The target was a bacterial dTDP-4-dehydrorhamnose 3,5-epimerase, an enzyme of dTDP-rhamnose synthesis, and the binder was a minibinder of 66 residues. Every structure and outcome below was computed, by predicting the complex and judging its interface; nothing was measured in a laboratory.

Target sequence: MKAEPLKILGMFLITLEKHGDERGFFLETYRESLFAEFGIHDKFVQDNRSFSLKNVLRGMHYQIQKPKANMVSVLRGKIFDVGVDLRQNSSTFGQWCGVELSAEKPQHLFLPAGVAHGFCTLSDENEMTYKCAGYYDPNDEGGLLWNDPIVGIEWPVANPLINERDNTFPTLSEISAWRLPQLSL

Starting binder: MVYIGIQNNVVYVFYDEDTTPEEREEGLKVAEFLREKLEKALEKKGDDSEVPIYIVYPDGSIEEYK

Predicted complex (target, then binder):
């Protein structure tokens, strides 16, 4: 495994090492001690799996009072996976970083607490997994509009399929400060 | 520390009593970046309004950053 820091502070692209032959493959996807050497000390307590068709966009999601880190991988297909820095004391506040994740090149995108997450799907069928460093709390959800003009995410899909909730999130200019991730306690 | 906020097309830079000169410089760079992005977004909508940056000091005083 190799970890590459990204332009948003605390985001990493982690490249996994796949071992295989004509019968199949094996890879280690997570080892706590190795990730600690990368500077990732989060305790991952919940794993999720999702399936989406082509041109689906979900995001931008975060938690307000209980911000949590996420680590995202693709099991089938290909996605454009995006973080937006909503940490108000960050030198990269309001910036975004996106990477292509695929089943063919096993990688994790690590997003620290306070970085909002979203993605759009690029293949006909897409299956992803993510580890969370905190439990999902439906009463603590925050959202940022996917096409917010300040952040200016460059999505590779022109007319994505988005649910009503995600398409009605506030812009960065509309979110009150107490509705952004609360990291200073 | 330095905290940055955006509200209603205004950029705020909050200093606390422990804010260092380096943190002030970085915070103003972030604020300038956000002002530029916000002004470009407004211009695309035909709005030539300038986006103010306000510095908020620990004593509550406010200064406009030019």
């Amino acid at each position: 495994m190799k970890a590459e820091p990204l332009k948003i502070l605390g985001m990493f692209l982690i490249t996994l090492e796949k071992h295989g032959d004509e019968r199949g493959f094996f890879l280690e996807t997570y080892r706590e001690s190795l990730f600690a050497e990368f500077g990732i000390h989060d305790k991952f307590v919940q794993d999720n799996r999702s399936f989406s068709l082509k041109n689906v966009l979900r995001g931008m999601h975060y938690q307000i009072q209980k911000p949590k880190a996420n680590m995202v991988s693709v099991l089938r297909g290909k996605i454009f996976d995006v973080g937006v820095d909503l940490r108000q004391n960050s030198s990269t506040f309001g910036q975004w970083c996106g990477v292509e994740l695929s089943a063919e090149k096993p990688q994790h995108l690590f997003l620290p607490a306070g970085v909002a997450h979203g993605f759009c799907t690029l293949s006909d069928e897409n299956e992803m997994t993510y580890k969370c460093a905190g439990y999902y709390d439906p009463n603590d959800e925050g959202g940022l509009l996917w096409n917010d003009p300040i952040v200016g995410i460059e999505w590779p899909v022109a007319n994505p399929l988005i649910n009503e909730r995600d398409n009605t999130f506030p812009t960065l200019s509309e979110i009150s400060a107490w509705r952004l991730p609360q990291l200073s306690l | 520390m330095v905290y940055i906020g955006i509200q209603n097309n205004v950029v705020y830079v909050f200093y606390d009593e422990d804010t260092t000169p380096e943190e002030r410089e970085e915070g103003l760079k972030v604020a300038e970046f956000l002002r530029e992005k916000l002004e470009k977004a407004l211009e695309k909508k035909g709005d030539d309004s300038e986006v103010p940056i306000y510095i908020v000091y620990p004593d509550g005083s406010i200064e406009e950053y030019k």

The starting binder was modelled with one strand and one helix against the target. On the strand, Tyr3 lay against target Gln88 and Asn89, Ile4 paired through its backbone with Gln88 and covered Phe93, and Ile6 sat among Ile150, Leu172 and Ser173. Just beyond, Asn8 and Asn9 hydrogen bonded with target Ser173. Along the helix, Glu26 and Val30 met Ser91, Phe33 met Gln95, Leu34 met Phe93, Lys37 and Leu38 met Ile150, and Ala41 met Pro149. Each variant below changed one binder residue in the running best. It is worth pausing after each substitution to guess its effect.

## Variant 1: V30N

Val30, on the binder's helix, rested against target Ser91. The substitution exchanged a greasy side chain for a polar one of similar size. Predicted binding was essentially unchanged, and the starting design remained the running best. Asn30 still touched Ser91, and its side chain gained hydrogen bonds to the backbone of Ser91 and Phe93 and to Gln95. Those new bonds perhaps did no more than repay the cost of burying a polar group.

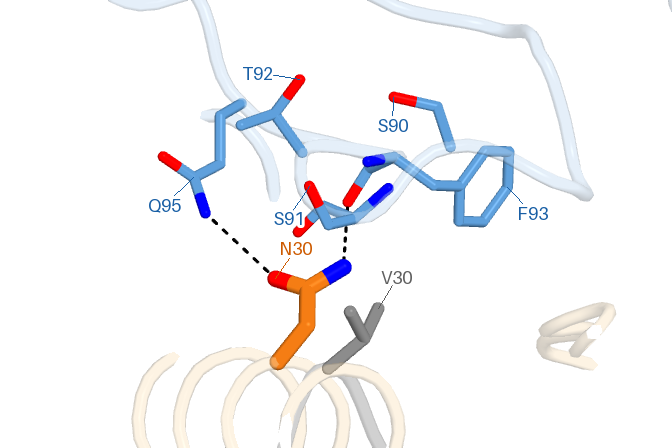
Close-up of V30N near target Ser91, Phe93 and Gln95, with the old side chain in gray, the new one in orange and the target's residues in blue. Throughout, dashed lines are the polar contacts of just the one model drawn; the text goes by what most predictions agree on, which may be fewer bonds.

## Variant 2: L34E

One helical turn further on, Leu34 covered the aromatic ring of target Phe93. The substitution put a negatively charged side chain in its place. It was predicted to be severely harmful, so the starting design was kept. The model no longer placed the binder dependably, which leaves no new contacts to read. A likely reason is that a charged group is a poor partner for a greasy aromatic surface.

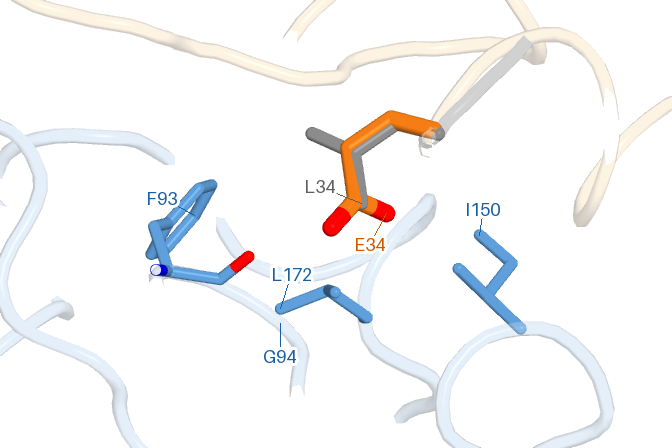
Close-up of L34E, laid onto the earlier design's pose, near target Phe93, Gly94, Ile150 and Leu172.

## Variant 3: E26R

Glu26, near the start of the binder's contacting helix, touched target Ser91. The substitution reversed its charge and lengthened the side chain. The modelled interface deteriorated, and the starting design stayed in place. Arg26 still touched Ser91, so the listed contacts do not explain the loss. The reversed charge may have mattered, but nothing in the contacts confirms it.

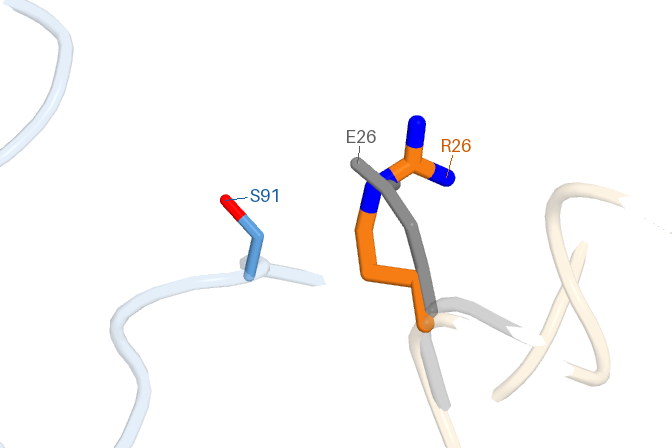
Close-up of E26R beside target Ser91.

## Variant 4: I6V

On the binder's strand, Ile6 filled a space between target Ile150, Leu172 and Ser173. The substitution kept a branched, greasy side chain but made it slightly smaller. This was predicted to be harmless, with no real gain or loss, and the running best did not change. Val6 kept only the contact with Ser173, while Asn8 gained a backbone hydrogen bond to that same residue. That extra bond may have offset the lost greasy contact.

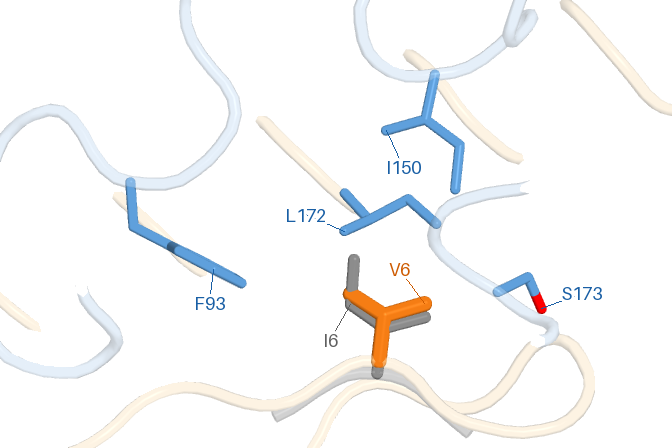
Close-up of I6V near target Phe93, Ile150, Leu172 and Ser173.

## Variant 5: N9Y

Asn9, in the loop after the strand, hydrogen bonded to target Ser173 through both its backbone and its side chain. The substitution brought in a large aromatic residue. Surprisingly, perhaps, predicted binding was about the same, and the starting design was retained. Tyr9 only grazed Ser173, and both hydrogen bonds were gone. The inference is that those bonds contributed little to the prediction, at least in this setting.

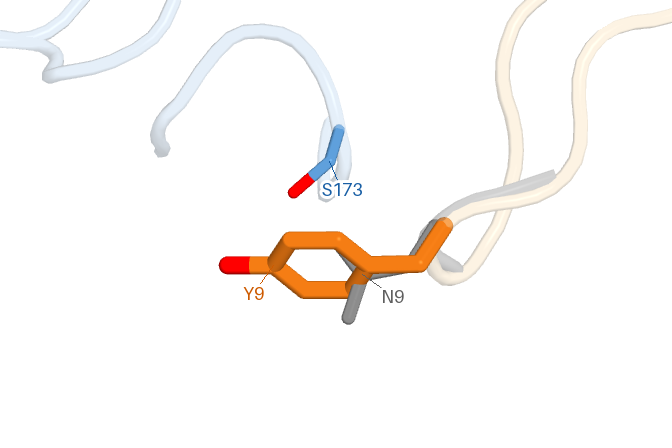
Close-up of N9Y beside target Ser173.

## Variant 6: A41M

Ala41, toward the far end of the helix contacts, sat against target Pro149. The substitution replaced a very small side chain with a long, flexible, greasy one. It was predicted to be harmful, and the starting design was kept. Met41 still touched Pro149, but on the strand Tyr3 lost its contact with target Gln88. The added bulk may have shifted the binder slightly.

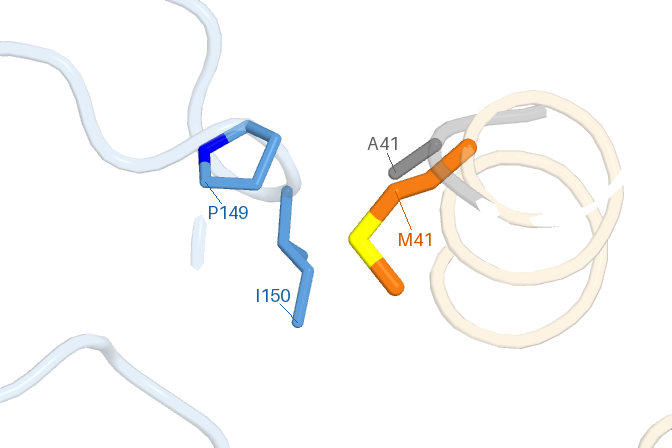
Close-up of A41M near target Pro149 and Ile150.

## Variant 7: Y3H

Tyr3, at the start of the strand, lay across target Gln88 and Asn89. The substitution kept an aromatic ring, but a smaller and more polar one. The modelled interaction became much weaker, and the running best was still the starting design. No dependable placement emerged, so the new contacts cannot be described. Histidine's shorter reach may have cost it the cover that tyrosine gave.

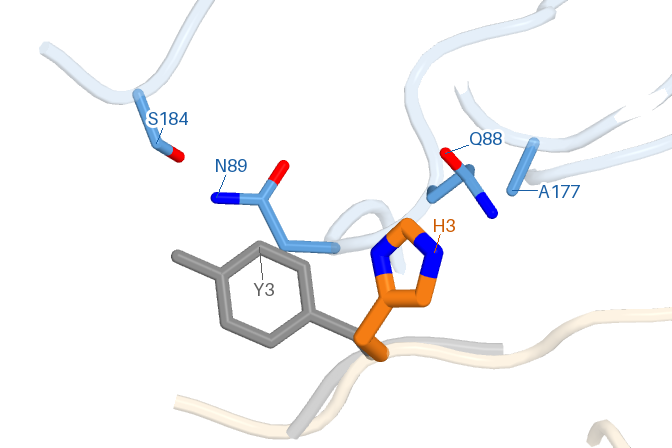
Close-up of Y3H, laid onto the earlier design's pose, near target Gln88, Asn89, Ala177 and Ser184.

## Variant 8: A41G

This variant returned to Ala41 and its contact with target Pro149, now removing the side chain altogether. The substitution was expected to hurt badly, and the starting design was carried forward again. The model gave no trustworthy arrangement at the interface. Glycine loosens helices, which probably counted here along with the loss of the small methyl group.

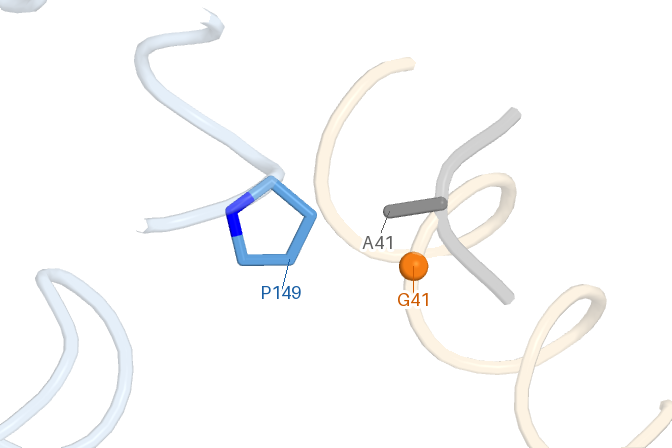
Close-up of A41G beside target Pro149.

## Variant 9: I4Q

Ile4 sat mid-strand, its backbone hydrogen bonded with target Gln88 and its side chain against Phe93. The substitution exchanged a greasy side chain for a longer, polar one. The modelled interface improved, and the I4Q design became the running best. Gln4 kept every contact of Ile4, and Asn8 gained a backbone hydrogen bond to target Ser173. A polar side chain may simply suit this edge, where the neighboring Gln88, Asn89 and Ser90 are polar too.

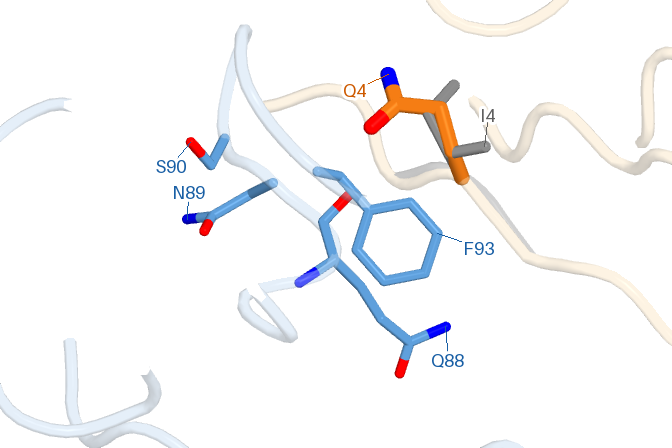
Close-up of I4Q near target Gln88, Asn89, Ser90 and Phe93.

## Variant 10: Y3R

With Gln4 in place, position 3 was changed again. Tyr3 still covered target Gln88 and Asn89, and the substitution offered a long, positively charged side chain instead. Predicted binding was practically unchanged, so the I4Q design remained the running best. Arg3 touched Gln88 but not Asn89. Its length may have let it stand in for tyrosine despite the lost ring.

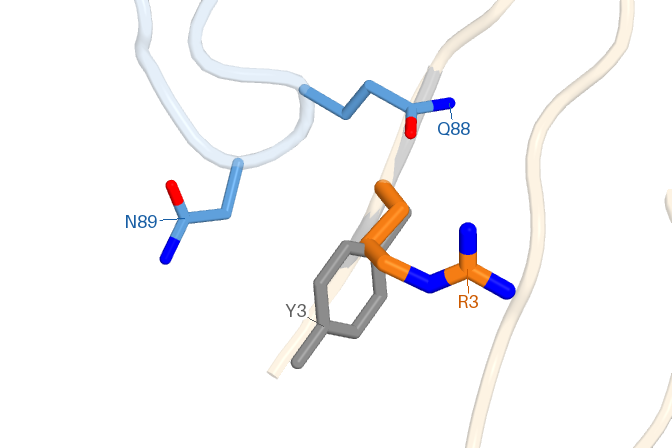
Close-up of Y3R near target Gln88 and Asn89.

## Variant 11: Y3N

The same tyrosine, with the same two target neighbors, was next replaced by a short polar residue. The modelled interaction got weaker, and the I4Q design was kept. Asn3 touched only Gln88. Elsewhere, Gln4 lost its contact with target Phe93, and Asn8 lost its backbone hydrogen bond to Ser173. A short side chain probably covers too little of the target here.

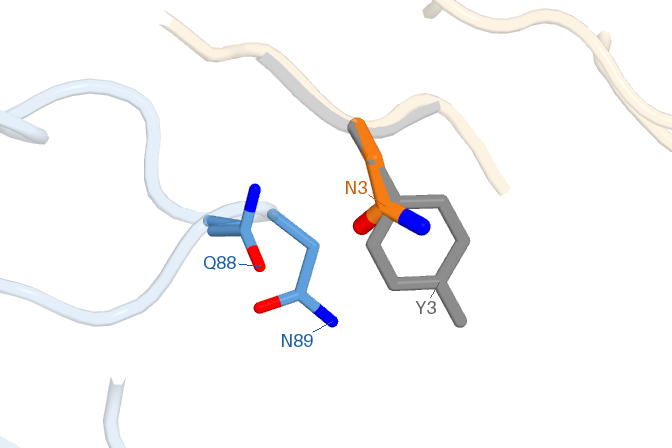
Close-up of Y3N near target Gln88 and Asn89.

## Variant 12: Q4Y

Gln4 in the running best paired through its backbone with target Gln88 and lay against Phe93. The substitution put a large aromatic side chain with a polar hydroxyl at that place. Predicted binding was neither better nor worse to any clear degree, and Gln4 stayed. Tyr4 kept the backbone bonds and the Phe93 contact, and also reached Ser90. The extra contact apparently added little beyond what glutamine already provided.

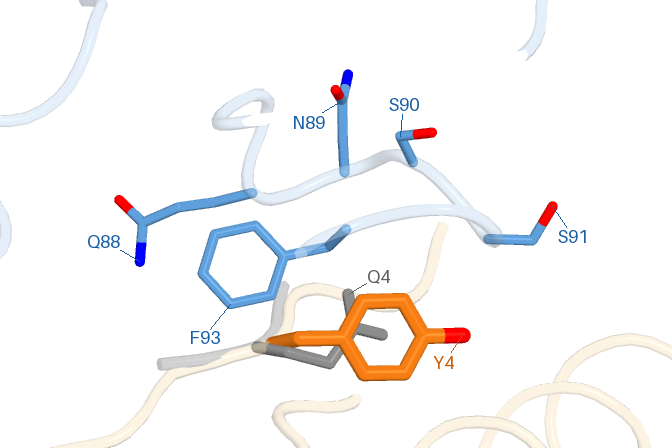
Close-up of Q4Y near target Gln88, Ser90 and Phe93.

## Variant 13: I6A

Ile6 still sat among target Ile150, Leu172 and Ser173. The substitution cut its side chain back to a single methyl group. This was predicted to be severely harmful, and the I4Q design stayed the running best. The binder was no longer placed with any certainty. Alanine was probably too small to fill the space, whereas the milder trim to valine had been tolerated in the starting design.

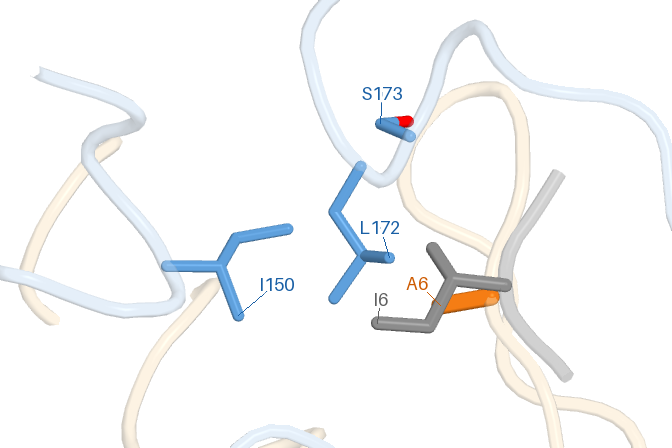
Close-up of I6A, laid onto the earlier design's pose, near target Ile150, Leu172 and Ser173.

## Variant 14: K37R

Lys37, on the helix, lay along target Ile150. The substitution kept the positive charge but changed the group that carries it. It was predicted to be helpful, and the design with I4Q and K37R became the running best. Arg37 still touched Ile150, and its side chain now hydrogen bonded to the backbone of Ile150 and Val151. Gln4 lost its Phe93 contact and Asn8 its backbone bond to Ser173, so the new hydrogen bonds probably outweighed those losses.

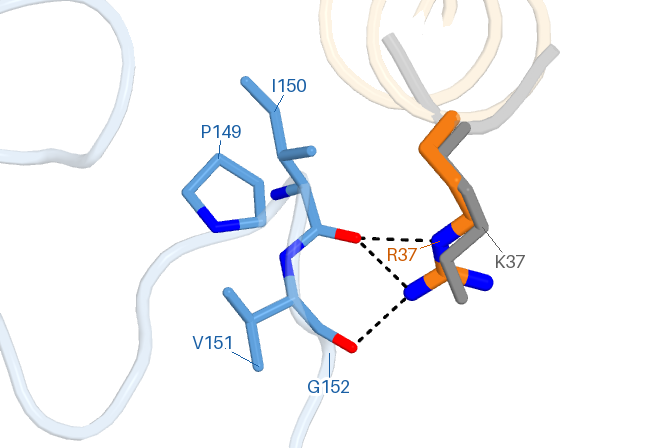
Close-up of K37R near target Pro149, Ile150, Val151 and Gly152.

## Variant 15: L38V

Next to Arg37, Leu38 also rested on target Ile150. The substitution shortened this greasy side chain a little. The modelled interface improved again, and L38V joined I4Q and K37R in the running best. Val38 kept the Ile150 contact, while Gln4 regained Phe93 and Asn8 regained its backbone hydrogen bond to Ser173. The smaller side chain may have let the binder settle more comfortably.

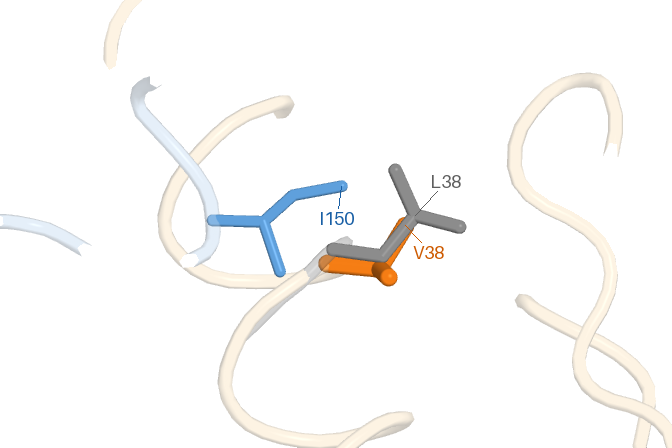
Close-up of L38V beside target Ile150.

## The final design

The overall best carried I4Q, K37R and L38V, and its predicted binding was far better than that of the starting design.

Final binder: MVYQGIQNNVVYVFYDEDTTPEEREEGLKVAEFLRERVEKALEKKGDDSEVPIYIVYPDGSIEEYK

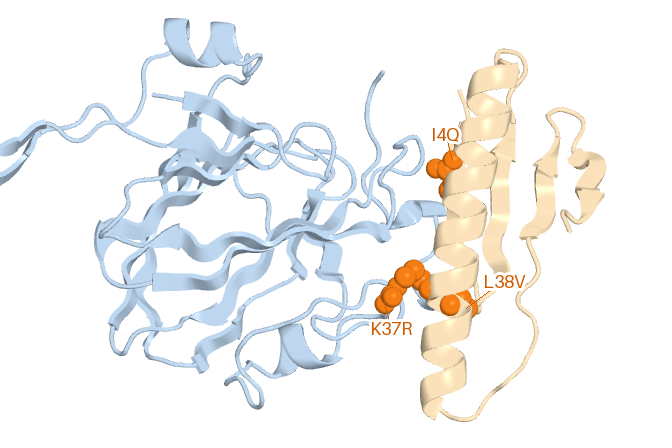
The whole final complex, with the target in pale blue, the binder in pale orange and the side chains that differ from the start as orange spheres.

## What this target wants from a binder

The predictions favor a greasy core around target Phe93, Ile150 and Leu172. Binder position 34 should stay greasy, since a negative charge there was heavily penalized. Position 6 needs a branched, greasy side chain: isoleucine and valine served, alanine did not. Position 38 also suits a greasy residue, with valine preferred to leucine.

Around this core, size and polarity matter. Position 3 wants a long side chain to cover Gln88, as tyrosine or arginine does, and not histidine or asparagine. Position 4 favors glutamine over isoleucine, with tyrosine an equal alternative, while the strand's backbone pairs with Gln88. Position 37 favors arginine, whose side chain can hydrogen bond to the target backbone near Ile150. Position 41, against Pro149, is best left as alanine, since both a larger residue and glycine hurt.

Other positions are more forgiving or less clear. Position 30 accepted valine or asparagine, and position 9 accepted asparagine or tyrosine. At position 26 glutamate was preferred to arginine, for reasons the contacts do not show. Phe33 was never varied, so its importance remains untested.